Student: The target is an SDR family NAD(P)-dependent oxidoreductase from Pseudomonadota, with this sequence: MSTWFITGCSTGLGRHFAQTVLERGHNAVVTARNPEKIDDFVAIYPNTALALALDVTNKQQVQKTVQAAQARFGAIDVLLNNPDTVIALP

The starting antibody Fv, with its heavy (HC) and light (LC) chains each numbered sequentially, is: VH: QVQLQQPGAELVKPGASVKLSCKASGYTFTSYRIHWVKQRPGHGLEWIGEIFPYNGVTNYNEKIQKKATLTADKSSSTAFMQLSSLTSEDSAVYYCARVIELNGKAVWGAGTTVTVSS VL: DILLTQSPAILSVSPGERVSFSCRASQSIYKFLHWYQQRTNGSPRLLIKYTSTLASGIPSRFSGSGSGTDFTLSINSVESEDIANYYCQQHLSEPYTFGSGTKLEIK

Predicted complex (target, then binder):
């Protein structure tokens, strides 16, 4: 079991990666600018999915979101940077 | 057993509105999105949009003239599509479908045939 | 929008023949392509999900292949019950788009 942090999960590749990670029994921090569009992950996987708002261009929000992910699941094992987004992690 | 129930036909006048129903059974209505698809005679399938009944959030096909408004009633496990300002171009069969993106499973209603006739 | 082009518009074959349906995407959709069957007066029925995975209850004579932009649905021995329209659909990103369809006729 590992913890994945995935950007751009409302559509496209990010959403499909999030689906696969959760189906395989891993923890996933799923992010989108509008978290209401990714609430279905939490509805289906309440124990292993965490949905957070993230605008990847906002450094302060990126740091806050990473901290929230670590508080919920501990260490982040995998960062999946969607081709359509860029994030910086410490 | 998952089912989506749609009325068979609606006859409406040009310029009017119609509200199509899609009653879900056999699963947790709020956990899965409901999609709507249009099929005109002699034409293919066109995705209209989707609604997530848990929070009411919708996504629409932005590349076509918006005719549809999607809503959901949790208490009756029913999704609705209201079509407004109807013309003959809106005469079609309208399907609701549960596509479980996370599980890749699909269940389709039987479709409602809308006829716009003066 | 991701355009799906299906060819040919009509396939006319004899029972027992192998038939193939083509679907081409305007950009890479990786493997996020589904195939649907629609018989006259019927609802769409999922045949193949994610390019090559048979949906539950679908006969093994159906198969799918491809990736990226070029996808194929095949029936290895056509039966009379296979008379229908066949549609591909991309499920990579909204708006989810369908091909124009290929009609299968039996001689």
């Amino acid at each position: 079991m590992s913890t994945w942090f995935i950007t751009g999960c409302s559509t496209g590749l990010g959403r499909h990666f999030a689906q696969t990670v959760l189906e395989r029994g891993h923890n996933a921090v799923v992010t989108a600018r509008n978290p209401e569009k990714i609430d279905d992950f939490v509805a289906i996987y309440p124990n292993t999915a965490l949905a957070l708002a993230l605008d990847v261009t906002n450094k302060q929000q990126v740091q806050k979101t990473v901290q929230a992910a670590q508080a919920r699941f501990g260490a982040i094992d995998v960062l999946l940077n969607n081709p359509d987004t860029v994030i910086a992690l410490p | 057993q998952v089912q989506l129930q749609q009325p068979g036909a609606e006859l409406v006048k040009p310029g009017a509105s119609v509200k199509l129903s899609c009653k879900a059974s056999g699963y947790t209505f709020t956990s899965y999105r409901i999609h709507w698809v249009k099929q005109r005679p002699g034409h293919g399938l066109e995705w209209i949009g989707e609604i997530f009944p848990y929070n009411g959030v919708t996504n629409y096909n932005e590349k076509i003239q918006k005719k549809a408004t999607l809503t959901a009633d949790k208490s009756s496990s029913t999704a609705f599509m209201q079509l407004s300002s109807l013309t003959s171009e809106d005469s079609a069969v309208y399907y609701c479908a549960r596509v479980i993106e996370l599980n890749g499973k699909a269940v389709w209603g039987a479709g409602t045939t809308v006829t716009v006739s003066s | 929008d991701i355009l799906l082009t299906q060819s040919p518009a009509i396939l006319s074959v004899s029972p027992g023949e192998r038939v193939s349906f083509s679907c081409r995407a305007s950009q890479s959709i990786y493997k996020f392509l589904h195939w649907y069957q629609q018989r006259t007066n019927g609802s769409p029925r999922l045949l193949i999900k994610y390019t090559s995975t048979l949906a539950s209850g679908i006969p093994s004579r159906f198969s799918g292949s491809g990736s990226g932009t070029d996808f194929t649905l095949s029936i290895n021995s056509v039966e009379s019950e296979d008379i229908a329209n066949y549609y591909c659909q991309q499920h990579l990103s909204e708006p989810y788009t369908f091909g124009s369809g290929t009609k299968l006729e039996i001689k």

Tutor: All the structures and outcomes here are computed predictions, and none has been checked by experiment.

Student: Is HC Ser31→Lys expected to be affinity-enhancing or affinity-reducing?

Tutor: Expected to be enhancing. In CDR-H1, the serine only grazes target Ile44, whereas lysine rests against target Ala43. Its greater length probably helps it reach that helix. The swap joins the parent sequence, the best design so far.

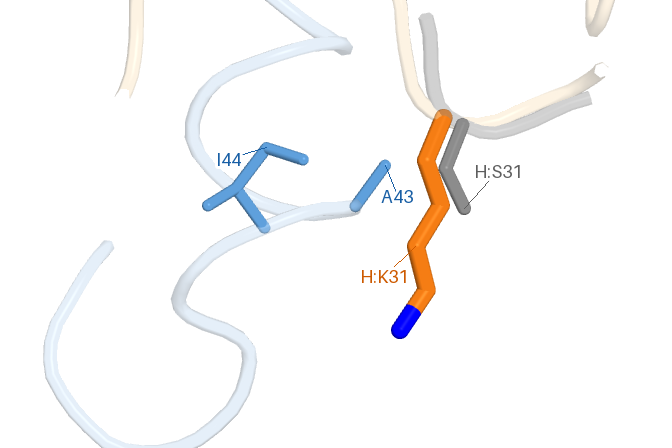
HC Ser31→Lys beside target Ala43 and Ile44, with the old side chain gray, the new one orange and target residues blue. Each close-up shows one of several predicted models, with close polar atoms joined by dashes; some don't hold up in repeat predictions, and the text doesn't count them.

Student: Claim: HC Phe52→Gly/LC Tyr30→His/LC Glu94→Pro makes a better binder than the parent sequence. Agree or disagree?

Tutor: Disagree; it is predicted to bind far worse. In the parent, HC Phe52 lies against target Asp39 and Asp40, LC Tyr30 covers target Leu13, and LC Glu94 skims target Thr11. The variant has no reliable placement on the target. Lost aromatic packing or altered loop shapes could be responsible, but the three swaps cannot be separated.

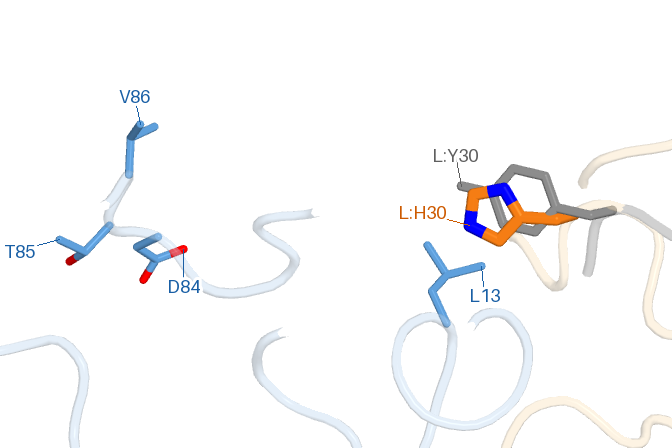
LC Tyr30→His with target Leu13, Asp84, Thr85 and Val86.

Student: True or false: the HC Glu101→Gln variant binds less tightly than the parent sequence.

Tutor: True, far less tightly in the prediction. This CDR-H3 glutamate forms a salt bridge with target Arg15, although it also sits near the negative target Asp40. Glutamine has nearly the same shape, yet leaves the binding arrangement uncertain, which suggests that the charge is what matters.

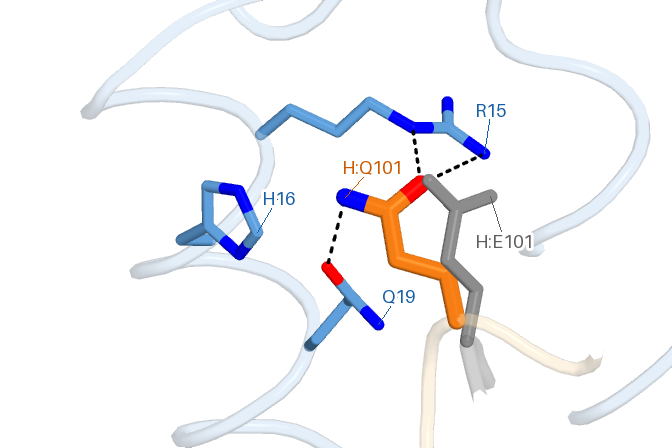
HC Glu101→Gln with target Arg15, His16 and Gln19.

Student: Should HC Glu101→Tyr raise or lower affinity?

Tutor: It is expected to lower it greatly. Tyrosine is bulky and neutral, so it cannot supply the salt bridge to target Arg15, and no dependable complex emerges. As with glutamine, the missing negative charge is the likely cause.

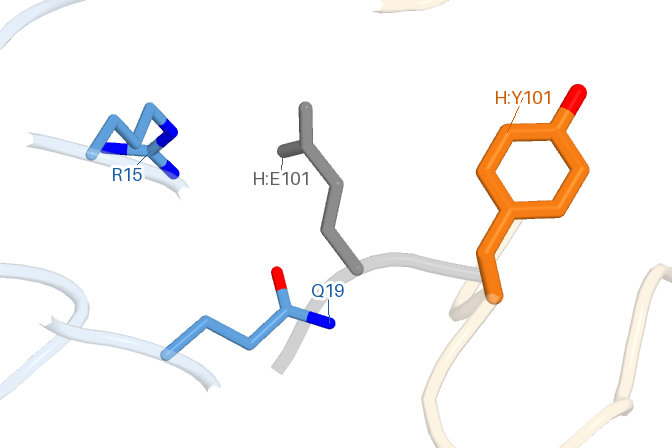
HC Glu101→Tyr laid onto the earlier design's pose, near target Arg15 and Gln19.

Student: Suppose I claim that HC Arg33→Glu/HC Phe52→Trp/LC Ser93→Asn improves on the parent sequence. Do you agree?

Tutor: I disagree; modelled binding is far worse. HC Arg33, in CDR-H1, pairs with target Asp40 and hydrogen bonds to the backbone of target Lys37. Glutamate would put acid against acid there. The variant also enlarges the HC Phe52 ring beside target Asp39 and Asp40, and replaces LC Ser93, which hardly reaches target Thr11 and Gly12. Charge reversal is a plausible culprit, but it is not isolated, and the new contacts are unclear.

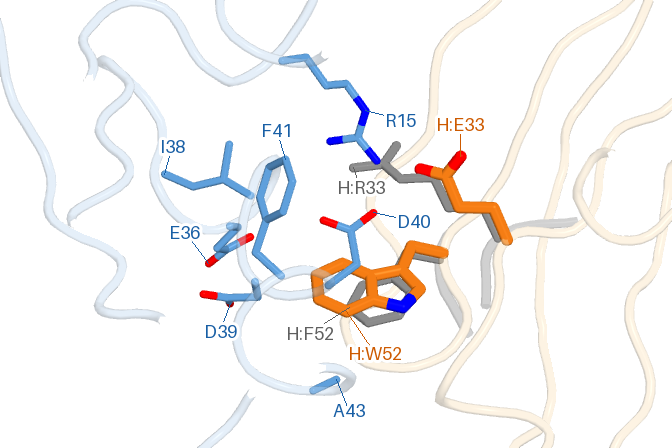
HC Arg33→Glu/HC Phe52→Trp laid onto the earlier design's pose, near target Arg15, Glu36, Asp39 and Asp40.

Student: True or false: LC Glu94→Arg weakens binding.

Tutor: False; it is predicted to bind more tightly. The CDR-L3 glutamate only brushes target Thr11. Arginine hydrogen bonds to the backbone of target Ser10, while its own backbone bonds to target Thr11. Elsewhere, the HC Thr58 backbone gains a bond to target Lys37. These gains apparently outweigh placing a positive charge near target Arg15, and the swap is kept.

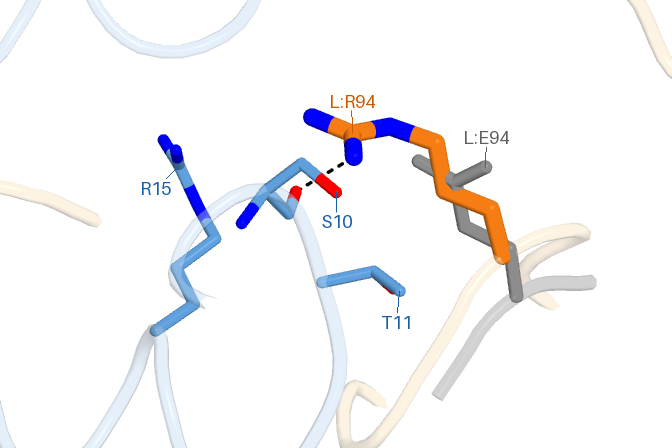
LC Glu94→Arg with target Ser10, Thr11 and Arg15.

Student: Is HC Arg33→Lys expected to enhance or reduce affinity?

Tutor: Expected to reduce it sharply. Lysine keeps the positive charge, but the variant cannot be positioned with confidence. Arginine's broad guanidinium group can donate several hydrogen bonds, so it may engage target Asp40 and the target Lys37 backbone together in a way that lysine's single amine cannot.

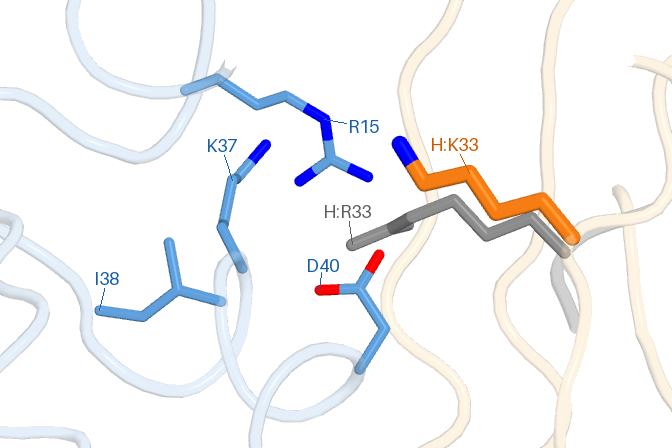
HC Arg33→Lys laid onto the earlier design's pose, near target Arg15, Lys37 and Asp40.

Student: Claim: the HC Asn59→Glu/HC Leu102→Phe/LC Ser93→Asp variant is a better binder than the parent sequence. Agree or disagree?

Tutor: Agree, it is predicted to bind better. In CDR-H2, HC Glu59 turns a hydrogen bond with target Lys37 into a salt bridge with added packing. In CDR-H3, HC Phe102 keeps leucine's contacts with target Gln19, Asp40, Phe41 and Ile44, reaches target Tyr45, and adds a bond from its backbone to target Glu23. In CDR-L3, LC Asp93 settles against target Gly12 and hydrogen bonds to its backbone, where serine scarcely makes contact.

LC Phe32 also picks up target Leu13, while hydrogen bonds disappear from HC Thr58 to target Lys37, HC Asn103 to target Tyr45, and LC Leu92 to target Gly12. All three swaps carry forward, though this variant alone cannot apportion the credit.

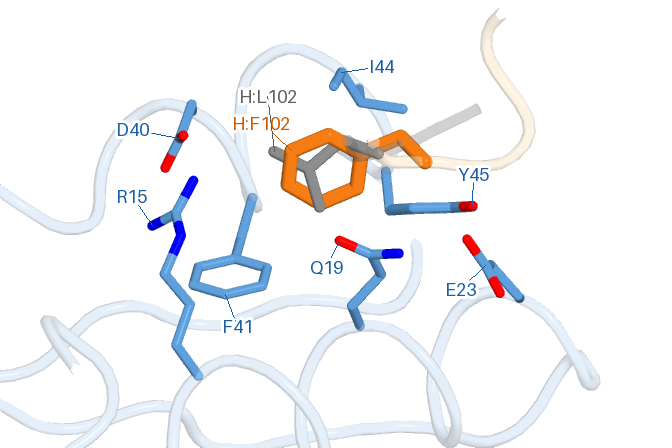
HC Leu102→Phe with target Gln19, Glu23, Phe41, Ile44 and Tyr45.

Student: True or false: the reversal HC Glu59→Asn binds less tightly than the new parent sequence.

Tutor: True, predicted binding is weaker. Asparagine still hydrogen bonds to target Lys37 but gives up the salt bridge and packing. The HC Phe102 backbone also loses its bond to target Gln19. That lysine seems to prefer a charged partner, so glutamate stays.

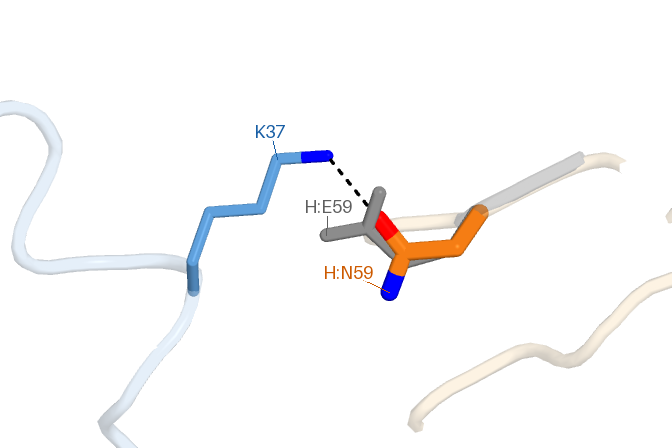
HC Glu59→Asn with target Lys37.

Student: Would you expect LC Leu92→Gln to enhance affinity or reduce it?

Tutor: I would expect a reduction. Either residue bonds through its backbone to target His16, but only leucine nestles against target Leu13. A polar amide is probably a poorer match for that hydrophobic side chain.

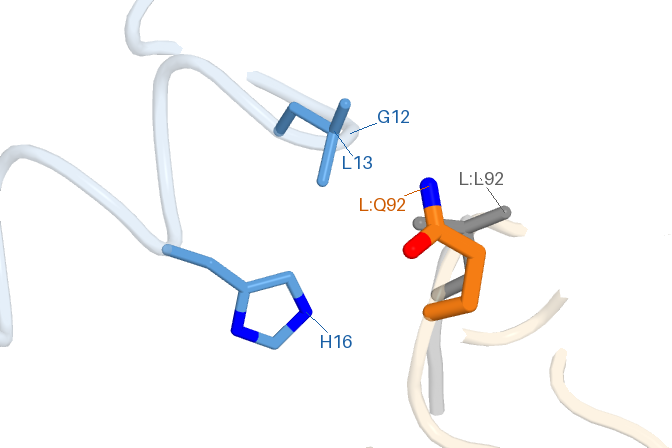
LC Leu92→Gln with target Gly12, Leu13 and His16.

Student: Claim: HC Arg33→Gln/HC Phe102→Val/LC Tyr30→Asn beats the parent sequence. Agree or disagree?

Tutor: Disagree; computed binding is far worse. Glutamine cannot make the HC Arg33 salt bridge to target Asp40. Valine offers less surface than HC Phe102 to target Phe41, Ile44 and Tyr45, and asparagine removes the LC Tyr30 ring from target Leu13. Any of these could contribute, and the variant yields no trustworthy structure to tell us more.

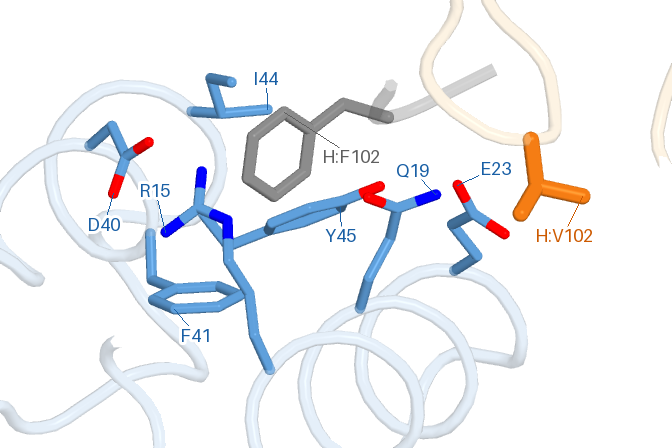
HC Phe102→Val laid onto the earlier design's pose, near target Gln19, Phe41, Ile44 and Tyr45.

Student: True or false: LC Arg94→Tyr loosens binding relative to the parent sequence.

Tutor: True, according to the prediction. Tyrosine leans on target Thr11 but lacks arginine's hydrogen bond to the target Ser10 backbone. Farther away, HC Val57 loses its packing with target Glu36 and Lys37, as does HC Glu59 with that lysine. Removing the like charge near target Arg15 apparently fails to compensate.

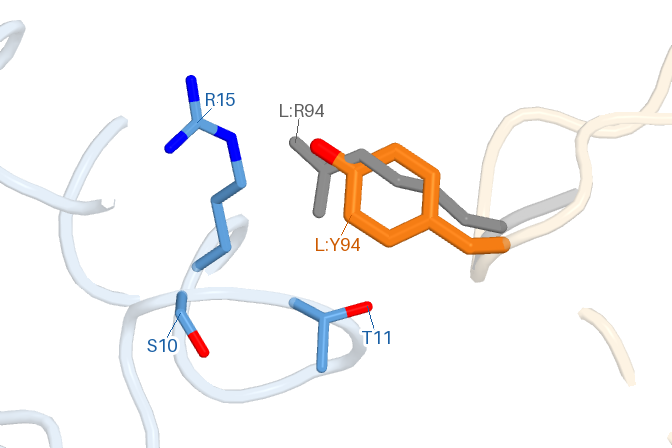
LC Arg94→Tyr with target Ser10, Thr11 and Arg15.

Student: Is LC Tyr30→Trp expected to be affinity-enhancing or affinity-reducing?

Tutor: Expected to be neither. Both rings sit against target Leu13 from CDR-L1, and tryptophan extends to target Phe17 as well. The contacts do not explain why that extra reach brings no gain. The parent keeps tyrosine.

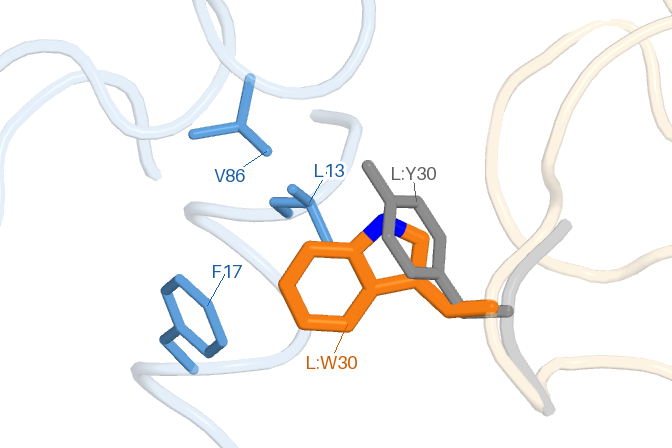
LC Tyr30→Trp with target Leu13, Phe17 and Val86.

Student: Claim: the reversal HC Phe102→Leu gives a better binder. Agree or disagree?

Tutor: Disagree; it is predicted to be about equal. Leucine gives up target Tyr45 and the backbone bond to target Glu23, and HC Asn103 stops resting on that glutamate. However, leucine still covers target Gln19, Asp40, Phe41 and Ile44 and keeps its backbone bond to Gln19. Those shared contacts seem sufficient, so phenylalanine probably contributes little to the earlier three-swap gain. It remains in the parent sequence.

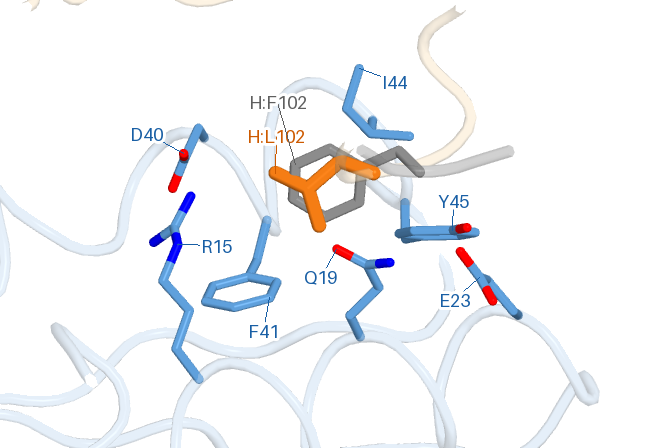
HC Phe102→Leu with target Gln19, Glu23, Phe41, Ile44 and Tyr45.

Student: True or false: the HC Phe102→Trp variant binds less tightly than the parent sequence.

Tutor: True, it is modelled as weaker. Tryptophan touches target Gln19, Glu23 and Ile44, but loses target Asp40, Phe41 and Tyr45 and both backbone hydrogen bonds. Bonds from HC Asn55 to target Asp39 and LC Asp93 to target Gly12 also go, along with HC Asn103 packing against target Glu23. The double ring may be too large to seat without shifting the interface.

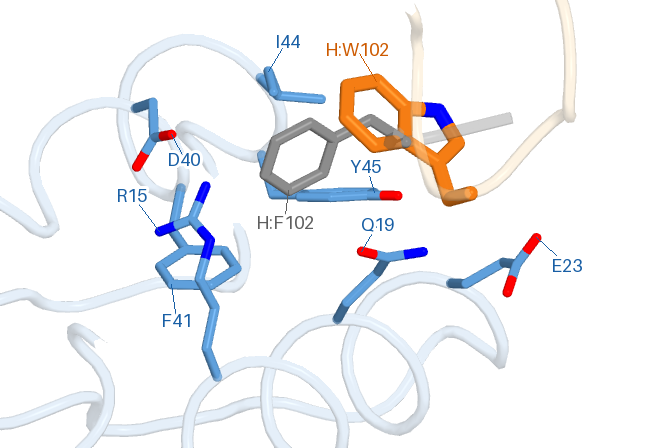
HC Phe102→Trp with target Gln19, Glu23, Asp40, Phe41 and Ile44.

Student: Should the reversal LC Asp93→Ser raise or lower affinity?

Tutor: It is expected to lower it greatly. Serine loses aspartate's packing and hydrogen bond at target Gly12, leaving only a glancing touch on that loop. HC Asn55 loses its bond to target Asp39, and HC Phe102 loses its bond to target Gln19 and its contact with target Asp40, although HC Glu101 gains a bond to that glutamine. A carboxylate is a good acceptor for a backbone amide, and this one may steady the whole Fv.

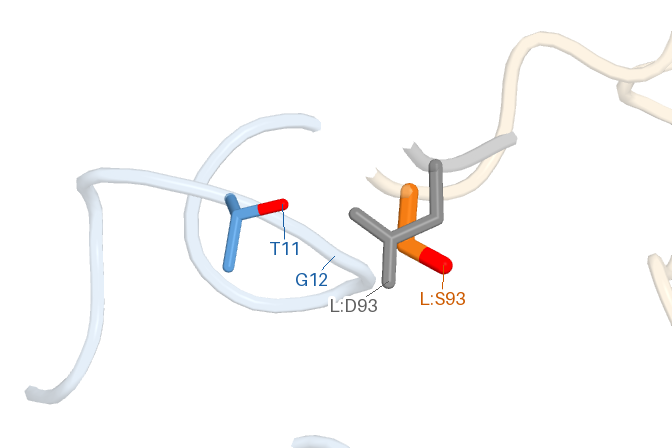
LC Asp93→Ser with target Thr11 and Gly12.

Student: Claim: LC Phe32→Tyr improves on the parent sequence. Agree or disagree?

Tutor: Disagree; predicted binding is roughly the same. Either CDR-L1 ring lies against target Leu13 and His16, and the added hydroxyl appears to find no partner. Phenylalanine stays.

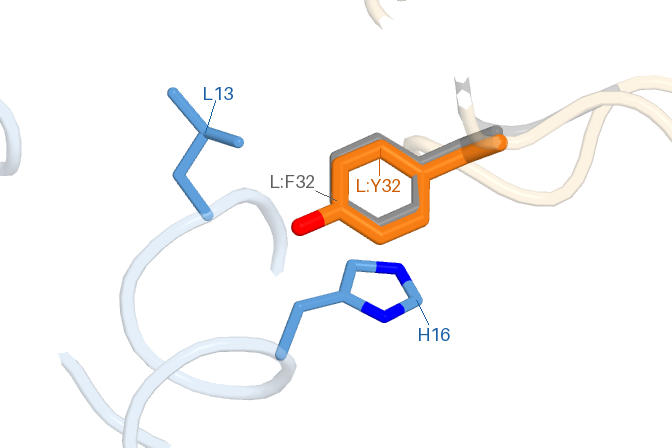
LC Phe32→Tyr with target Leu13 and His16.

Student: True or false: HC Val57→Ala/HC Glu59→Asp/HC Phe102→Asn binds less tightly than the parent sequence.

Tutor: True, and the predicted loss is large. HC Ala57 still meets target Glu36 but no longer reaches target Lys37. HC Asp59 preserves the salt bridge and packing with that lysine, and the HC Thr58 backbone gains a bond to it. HC Asn102 retains only packing with target Gln19 and Ile44, losing both backbone bonds. Uncovering the hydrophobic patch around target Phe41 is a likely cost, although none of these swaps is assessed alone.

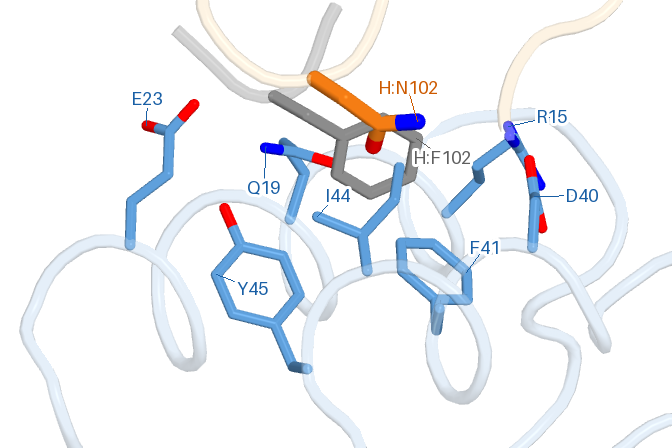
HC Phe102→Asn with target Gln19, Glu23, Phe41, Ile44 and Tyr45.

Student: Which design comes out best overall?

Tutor: The one carrying HC Ser31→Lys/HC Asn59→Glu/HC Leu102→Phe/LC Ser93→Asp/LC Glu94→Arg. It is predicted to bind far better than the start, with a confidently modelled interface. Its sequence is: VH: QVQLQQPGAELVKPGASVKLSCKASGYTFTKYRIHWVKQRPGHGLEWIGEIFPYNGVTEYNEKIQKKATLTADKSSSTAFMQLSSLTSEDSAVYYCARVIEFNGKAVWGAGTTVTVSS VL: DILLTQSPAILSVSPGERVSFSCRASQSIYKFLHWYQQRTNGSPRLLIKYTSTLASGIPSRFSGSGSGTDFTLSINSVESEDIANYYCQQHLDRPYTFGSGTKLEIK

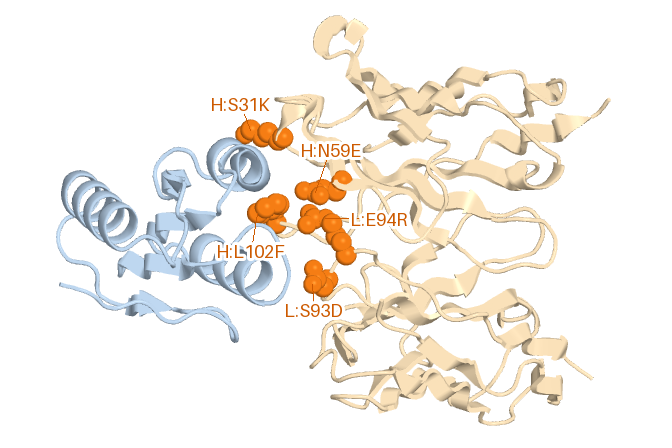
The whole final complex, with the target pale blue, the binder pale orange and side chains that differ from the start as orange spheres.

Student: What does this target want from a binder?

Tutor: The predictions favor three charge pairs: HC Arg33 with target Asp40, HC Glu101 with target Arg15, and HC Glu59 with target Lys37. They also favor LC Asp93 and LC Arg94 hydrogen bonding to the target loop's backbone at Gly12 and Ser10, and the longer lysine at HC position 31, beside target Ala43 and Ile44.

Two hydrophobic areas accompany those polar contacts. Phenylalanine or leucine at HC position 102 suits the patch around target Phe41 and Ile44. LC Leu92 and aromatic rings at LC positions 30 and 32 cover target Leu13 and His16, with no predicted benefit from enlarging either aromatic side chain.

The predictions argue most strongly against neutralizing HC Glu101, replacing HC Arg33 even with lysine, and returning LC Asp93 to serine. They also disfavor asparagine at HC position 59, tryptophan at HC position 102, glutamine at LC position 92 and tyrosine at LC position 94.